The binder covers a surface of the chromosomal replication initiator protein DnaA that runs from a helix with exposed nonpolar side chains, across a strand, to more polar helices.

Target sequence: MYAKLLNNLETLKLEKMYSYIPNYLDTVVKEGTSVLDALVHLTDKEIAYKNEMASKIQITVAGFPFVKRAEHYDYDFQPSVNKTQIKDLCSLRFIENKENILFYGTPGVGKTHLATAIGVEAASKRYLTYFITCHDLIQNLRKAYDENLLEARLKHYNKYRLLIIDEIGYLPIDQLGANLFFQLITKRYEHNSTIITTNQPFSKWGDVFSDVTLANAILDRLLHHSHIVKIIGPSYRTKDVYELI

Starting binder, a 68-residue helical miniprotein: MRFEELLFLLSEAVEAFKKSRSSGKVSDEGYELKDEIVDVVANYGFDDDEFIKKLSKLAKKLLKVLSQ

Predicted structure:
């Protein structure tokens, strides 16, 4: 009977039940658990496990630079960050509303941490999510343009319910790169959500994109339905140095 | 193939893809395989007997293409 149960669980690919049942049967006997309660508990354990597995796969394919959660952000070191706003963004309403998030702040204030934390939450809820730096994105779009594959590549990036584009403005973007970026943002506009991080105030985006008209058109698309998170504060990179002084 | 083995394989494929993307060396076949992996993840659940098998085959194929 027991050996047949284990064989059935293995055949049905019920991996959590398979590993859990040996110890749980002792619990059932000790506590006098009803058959119905035991079956609900075991099936709940399997469902929770399969959901966890799906979440881990979604997080893995999103290509995050690291996996961190919003509750691990040091809000005391960065009091300008509205913790309630971040919690609301982690509810993922903005994805269902096809809204964007723009993180602005100086280097090292935790923009990528918060963008990644929201992205990890989205991926764990099975929103198809992808993380890429602005530099890598534009380099990839240029290559596709040169090879007459741009439309297929734009379609690829448009599959993601959430696209995180990190570090806009860290490296200059020429006019071709700006045009390709604009084409991507235009295809995503009002269809999917984009998170960006930048160290450049919006008034400098004409310089960043090497074209004031393109920069304004990009900003119009990104900002129309957006949440802006401005982070003002000291760098986490120098936090320990300041504490020594 | 067990879940932990699939995750390891998939993580290796994703890290290889990221490195090749950063150097501009991902072929059209590489992007098509990435798209297939994404489609499997988006459309199939763990209750599908073929899910782990299909995803592991695609991850192995992507690693092979990226090494060329």
């Amino acid at each position: 009977m027991y050996a047949k149960l284990l064989n059935n669980l293995e055949t049905l690919k019920l991996e959590k039940m398979y590993s859990y049942i040996p110890n749980y049967l002792d619990t059932v006997v000790k506590e006098g658990t009803s058959v119905l309660d035991a079956l609900v508990h075991l099936t709940d354990k399997e469902i929770a496990y399969k959901n966890e597995m799906a979440s881990k796969i979604q997080i893995t394919v999103a290509g995050f630079p690291f996996v961190k959660r919003a509750e691990h952000y040091d809000y005391d070191f960065q009091p300008s960050v509205n913790k309630t706003q971040i919690k609301d963004l982690c509810s993922l309403r903005f994805i269902e509303n096809k809204e964007n998030i723009l993180f602005y702040g100086t280097p090292g204030v935790g923009k990528t941490h918060l963008a990644t934390a929201i992205g990890v939450e989205a991926a764990s809820k099975r929103y198809l999510t992808y993380f890429i730096t602005c530099h890598d994105l534009i380099q990839n779009l240029r290559k596709a343009y040169d090879e007459n594959l741009l439309e297929a590549r734009l379609k690829h990036y448009n599959k993601y319910r959430l696209l995180i584009i990190d570090e806009i403005g860290y490296l200059p973007i020429d006019q071709l790169g700006a045009n390709l970026f604009f084409q991507l943002i235009t295809k995503r506009y009002e269809h999917n959500s984009t998170i960006i991080t930048t160290n450049q105030p919006f008034s400098k985006w004409g310089d960043v994109f090497s074209d004031v008209t393109l920069a304004n058109a990009i900003l119009d698309r990104l900002l129309h339905h957006s949440h802006i998170v401005k982070i003002i504060g000291p760098s986490y990179r120098t936090k320990d140095v300041y504490e020594l002084i | 193939m067990r879940f932990e083995e699939l995750l390891f394989l998939l993580s290796e494929a994703v890290e290889a893809f990221k490195k090749s993307r950063s150097s501009g060396k991902v072929s059209d076949e590489g992007y098509e395989l990435k798209d297939e992996i994404v489609d499997v993840v988006a459309n199939y659940g763990f209750d599908d007997d073929e899910f782990i098998k299909k995803l592991s085959k695609l991850a192995k194929k992507l690693l092979k293409v990226l090494s060329q």

All structures and outcomes here are predictions, not experimental findings. Each trial alters the parent sequence, the best design up to that point. Changes always name binder residues, and their contact partners belong to the target.

## Trial 1

What does L10→D + F51→N do, given that both original residues rest on target I57, and L10 also on V61?

The variant is predicted to bind far more weakly. Neither new residue holds a contact, and the binder shifts. Small polar groups are probably poor cover for this nonpolar patch.

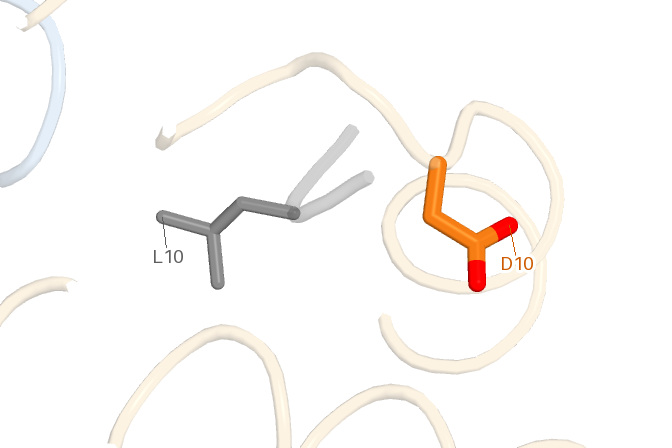
L10→D, with the old binder laid onto the new pose: old side chain gray, new one orange, and no target residue (blue in other close-ups) near enough to draw. Each close-up shows one of several predicted models, with close polar atoms joined by dashes; only those that persist from model to model count as bonds in the text.

## Trial 2

In the binder's first helix, L7 lies against target K56 and I57; in its second, A42 grazes L128. How does L7→W + A42→V fare?

It is predicted to be neutral, so the parent sequence stays. W7 trades I57 for a hydrogen bond to T60, while V42 settles against L128. Gains and losses may cancel.

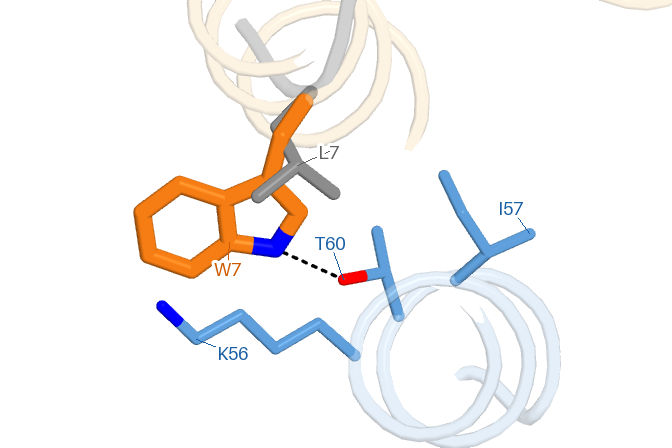
L7→W with target K56, I57 and T60.

## Trial 3

What about L7→Y + V41→F, which also enlarges a second-helix valine touching target I57, Q58 and V61?

This pair is predicted to impair binding. Y7 meets M53 and K56, and F41 adds L128, but binder K18 leaves G63 and binder F51 leaves I57. The extra bulk may disturb how the helices sit.

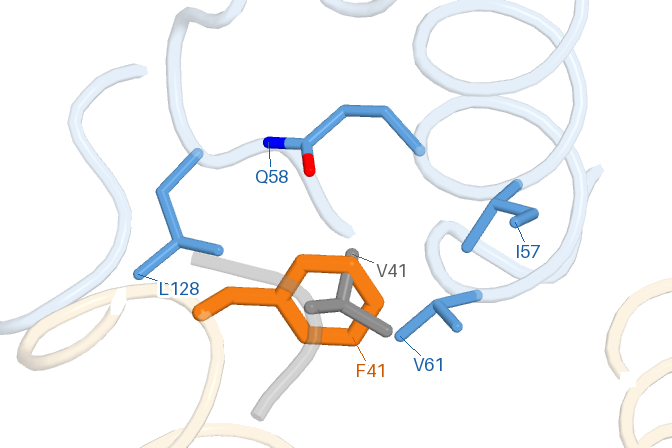
V41→F with target I57, Q58, V61 and L128.

## Trial 4

Binder K18 touches target G63 and hydrogen-bonds to the F64 backbone, V38 contacts L128 and Y160, and S22 and K34 only brush the surface. What follows from K18→P + S22→E + K34→I + V38→I?

The set comes out far behind in the prediction. I38 keeps its partners and I34 reaches H156, but P18 loses contact and E22 sits near the like-charged D136. Proline in a helix and charge repulsion are both plausible causes.

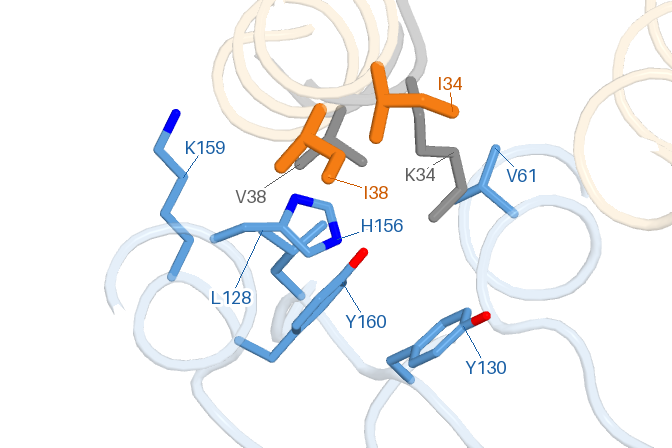
V38→I and K34→I with target L128, Y130, H156 and Y160.

## Trial 5

Does D49→A + L55→Y matter, when loop residue D49 only skims target K13 and third-helix L55 only skims I57?

It is predicted to be strongly deleterious. A49 makes no lasting contact, and Y55 takes over from binder F51 on I57. These modest differences do not explain so large an effect.

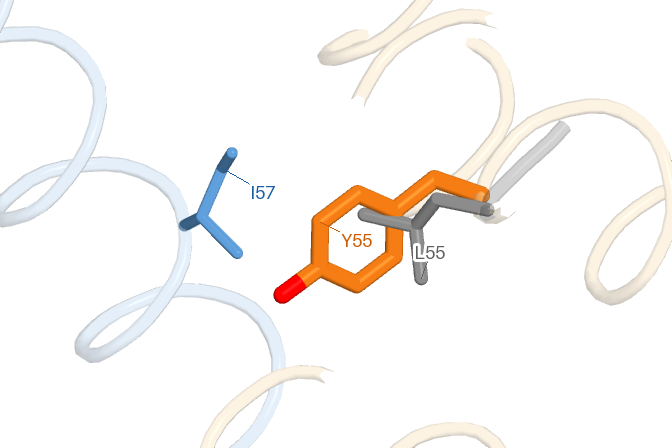
L55→Y with target I57.

## Trial 6

Binder R21 hydrogen-bonds to target Y130, leans on I132 and forms a salt bridge with D136. What happens with R21→M + A42→Q, whose second change lies beside L128?

Predicted binding is about the same, and neither change is kept. M21 retains only I132, while Q42 rests on L128. The arginine's polar contacts seem dispensable, unless Q42 compensates.

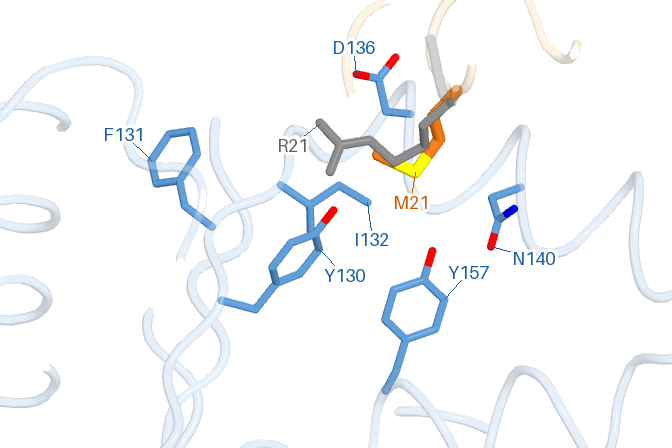
R21→M with target Y130, I132 and D136.

## Trial 7

How does L7→F + L55→D turn out, replacing one leucine on target K56 and I57 and another at the edge of I57?

Binding is predicted to be much weaker. F7 keeps only K56, and D55 holds no contact. Because W7 gives up I57 without a net penalty in trial 2, suspicion falls on the aspartate, whose charge may unsettle the binder's own packing.

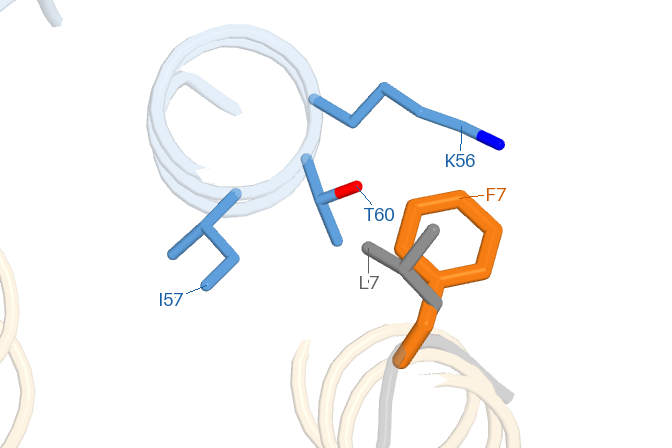
L7→F with target K56, I57 and T60.

## Trial 8

In the second helix, K34 lightly touches target V61, Y130 and Y160, while E36 has no regular partner. What does K34→F + E36→Q bring?

The design is predicted to bind more tightly and becomes the parent sequence. F34 lies against Y130 and H156, Q36 stays off the target, and binder D28 is no longer near the like-charged E147. Aromatic packing is the likeliest reason, though neither change is tested alone.

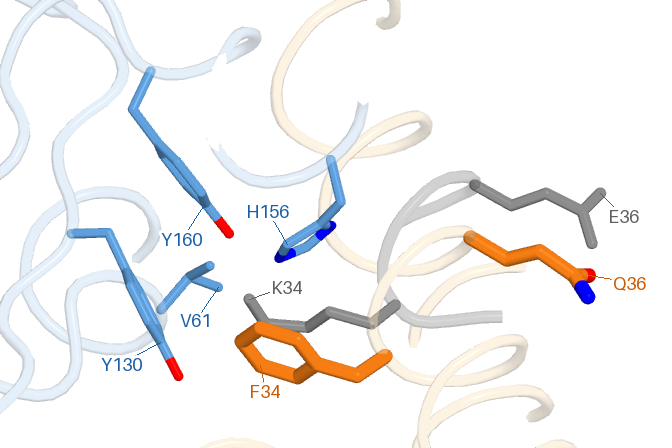
K34→F and E36→Q with target V61, Y130, H156 and Y160.

## Trial 9

Binder S22 now hydrogen-bonds to target D136, V26 grazes K143, V38 contacts L128 and Y160, and D49 pairs with K13. What is the effect of S22→K + V26→A + V38→Y + D49→Y?

The combination is predicted to be very harmful. Y38 adds V61 and a hydrogen bond to the T129 backbone, and the A26 backbone bonds to K143. However, K22 and Y49 touch their partners without the former polar bonds, and binder L10 leaves T60 and V61. The larger side chains may lever the first helix away.

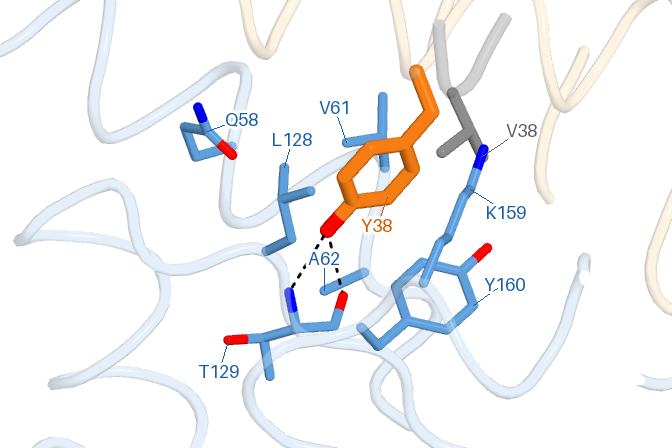
V38→Y with target V61, L128, T129 and Y160.

## Trial 10

Binder F3 covers target M53, K56 and I57; L10 covers T60 and V61; Y31 meets N140, R153, H156 and Y157; and D35 bonds to H156 and K159. Where does F3→A + L10→R + Y31→F + D35→S lead?

It falls far behind in the prediction. A3 touches only E15, R10 only I57, and F31 only R153 and H156, while S35 replaces the K159 salt bridge with a hydrogen bond. Uncovering the nonpolar patch and placing a charge on it probably both contribute.

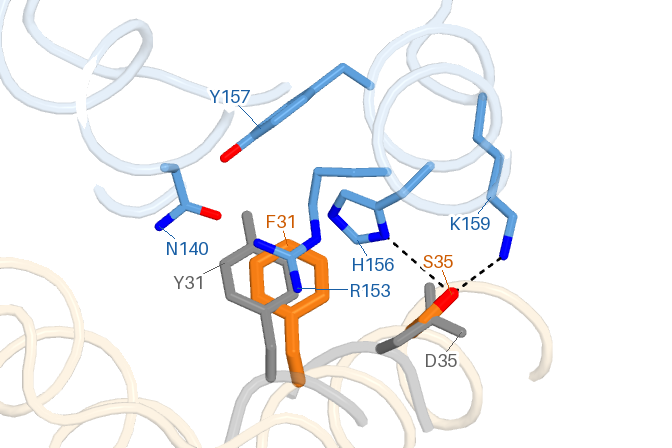
Y31→F and D35→S with target N140, R153, H156, Y157 and K159.

## Trial 11

What if L7→W + L10→F puts rings in place of the leucines spanning target K56, I57, T60 and V61?

The pair is predicted to bind more weakly. W7 again bonds to T60 and F10 adds I57, but binder K18 loses its bond to the G63 backbone and binder V41 leaves Q58. With W7 tolerated in trial 2, crowding by F10 is a reasonable guess.

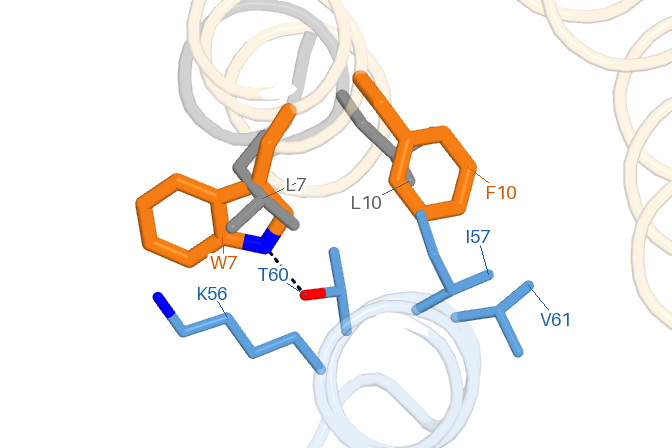
L10→F and L7→W with target K56, I57, T60 and V61.

## Trial 12

Binder V14 sits on target T60, two turns along from L7 on K56 and I57. How does L7→M + V14→Y compare?

It is predicted to be deleterious. M7 adds T60, Y14 moves to V61, and binder K18 again loses its G63 bond. Tyrosine may be too large for this spot.

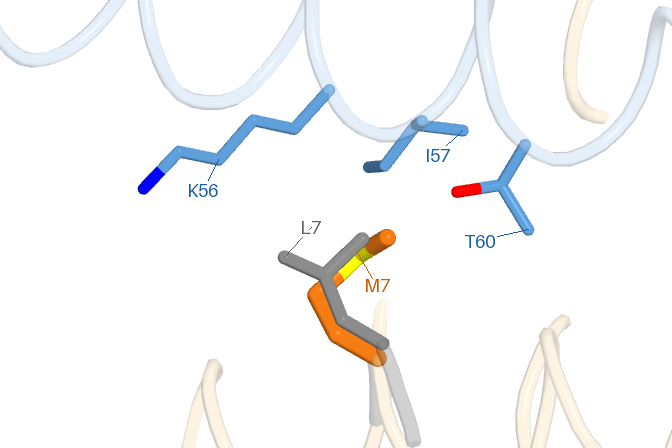
L7→M with target K56, I57 and T60.

## Trial 13

With binder S22 bonded to target D136 and A42 resting on L128, what comes of S22→K + A42→Y?

The changes are predicted to impair binding. Y42 spreads over Q58, R126, Y127 and L128, and K22 touches D136 while its backbone bonds to Q139. Yet binder R21 loses its D136 salt bridge and binder V38 leaves Y160, so the new contacts may come at the expense of better ones.

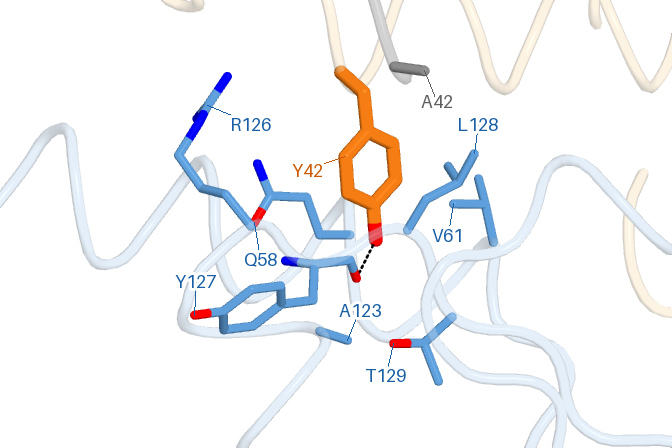
A42→Y with target Q58, R126, Y127 and L128.

## Trial 14

Binder L7 touches target K56 and I57; F8 has no steady partner; R21 meets Y130, I132 and D136; and Y31 meets N140, R153, H156 and Y157. What does L7→H + F8→A + R21→D + Y31→F yield?

It comes out ahead in the prediction, and the whole set enters the parent sequence. H7 keeps K56 and hydrogen-bonds to T60, A8 stays clear, and F31 keeps R153 and H156. D21 bonds to N140 and, through its backbone, Q139. Binder K18 switches its hydrogen bonds to Y130 and the F131 backbone, perhaps using room the arginine vacates. This rearranged network may explain the gain, but no single change can be credited.

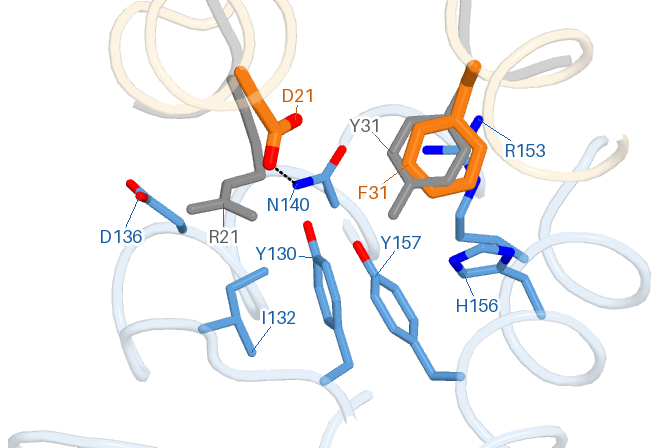
Y31→F and R21→D with target Y130, D136, N140, R153 and H156.

## Trial 15

Binder V14 contacts target T60, D28 contacts L149, F31 lies on R153 and H156, and loop residue F46 on K50 and M53. What does V14→L + D28→Q + F31→M + F46→I do?

The set is predicted to be harmless but no advance, and is not kept. L14 adds V61, Q28 bonds to R153, M31 gives up H156, and I46 swaps M53 for A54. These exchanges appear to balance.

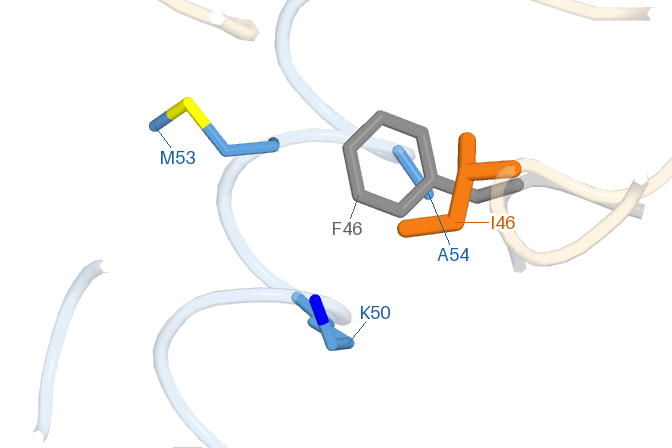
F46→I with target K50, M53 and A54.

## Trial 16

How does F3→Y + F46→D fare, altering the ring on target M53, K56 and I57 and the ring on K50 and M53?

The predicted effect is neutral, leaving the parent sequence in place. Y3 trades K56 for Y49 and D46 loses contact, while binder R2 gains a salt bridge with E15. Either F46 contributes little or the gains offset its loss.

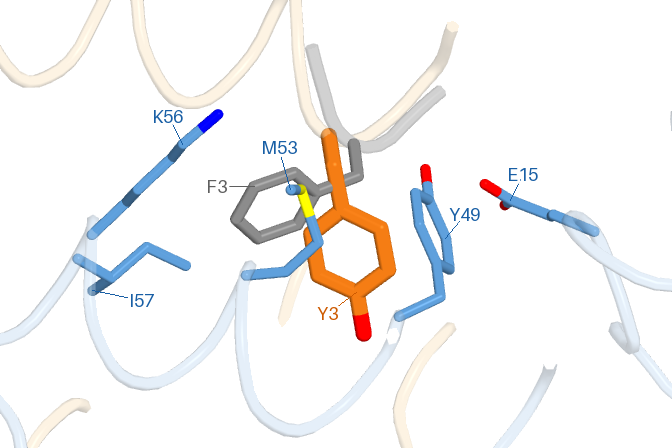
F3→Y with target E15, Y49, M53, K56 and I57.

## What does this target want?

The best design comes from trial 14. It carries L7→H + F8→A + R21→D + Y31→F + K34→F + E36→Q and is predicted to bind far more tightly than the start, with a confidently modelled interface.

Final sequence: MRFEELHALLSEAVEAFKKSDSSGKVSDEGFELFDQIVDVVANYGFDDDEFIKKLSKLAKKLLKVLSQ

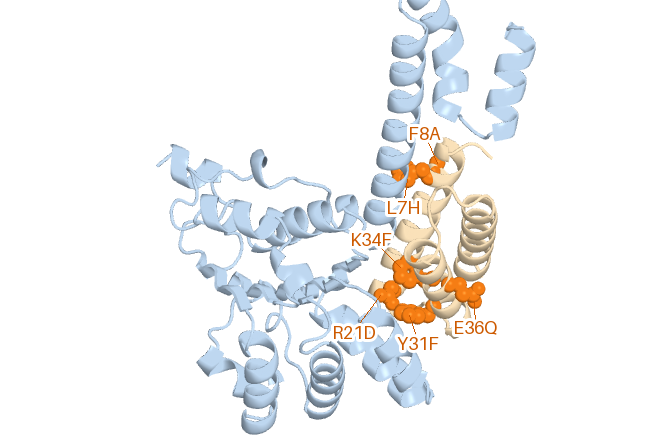
The final complex, target pale blue and binder pale orange, with side chains that differ from the start as orange spheres.

The predictions favor nonpolar cover for target M53, I57, V61, L128 and Y160, supplied by a ring at binder position 3 and moderately sized L10, V38 and V41. They also favor F34 against target Y130 and H156, with F31 alongside. Around these, polar binder residues find partners: H7 with T60, K18 with Y130, D21 with N140, S22 with D136, and D35 and D39 with K159. Binder position 46 appears forgiving.

Because the changes come in groups, the warnings are inferences. The predictions disfavor charge at binder position 10, aspartate or tyrosine at 55, proline at 18, long charged residues at 22, and large rings at 10, 14, 38, 41 or 42. On this surface, reaching more of the target seems to help little when it dislodges existing contacts.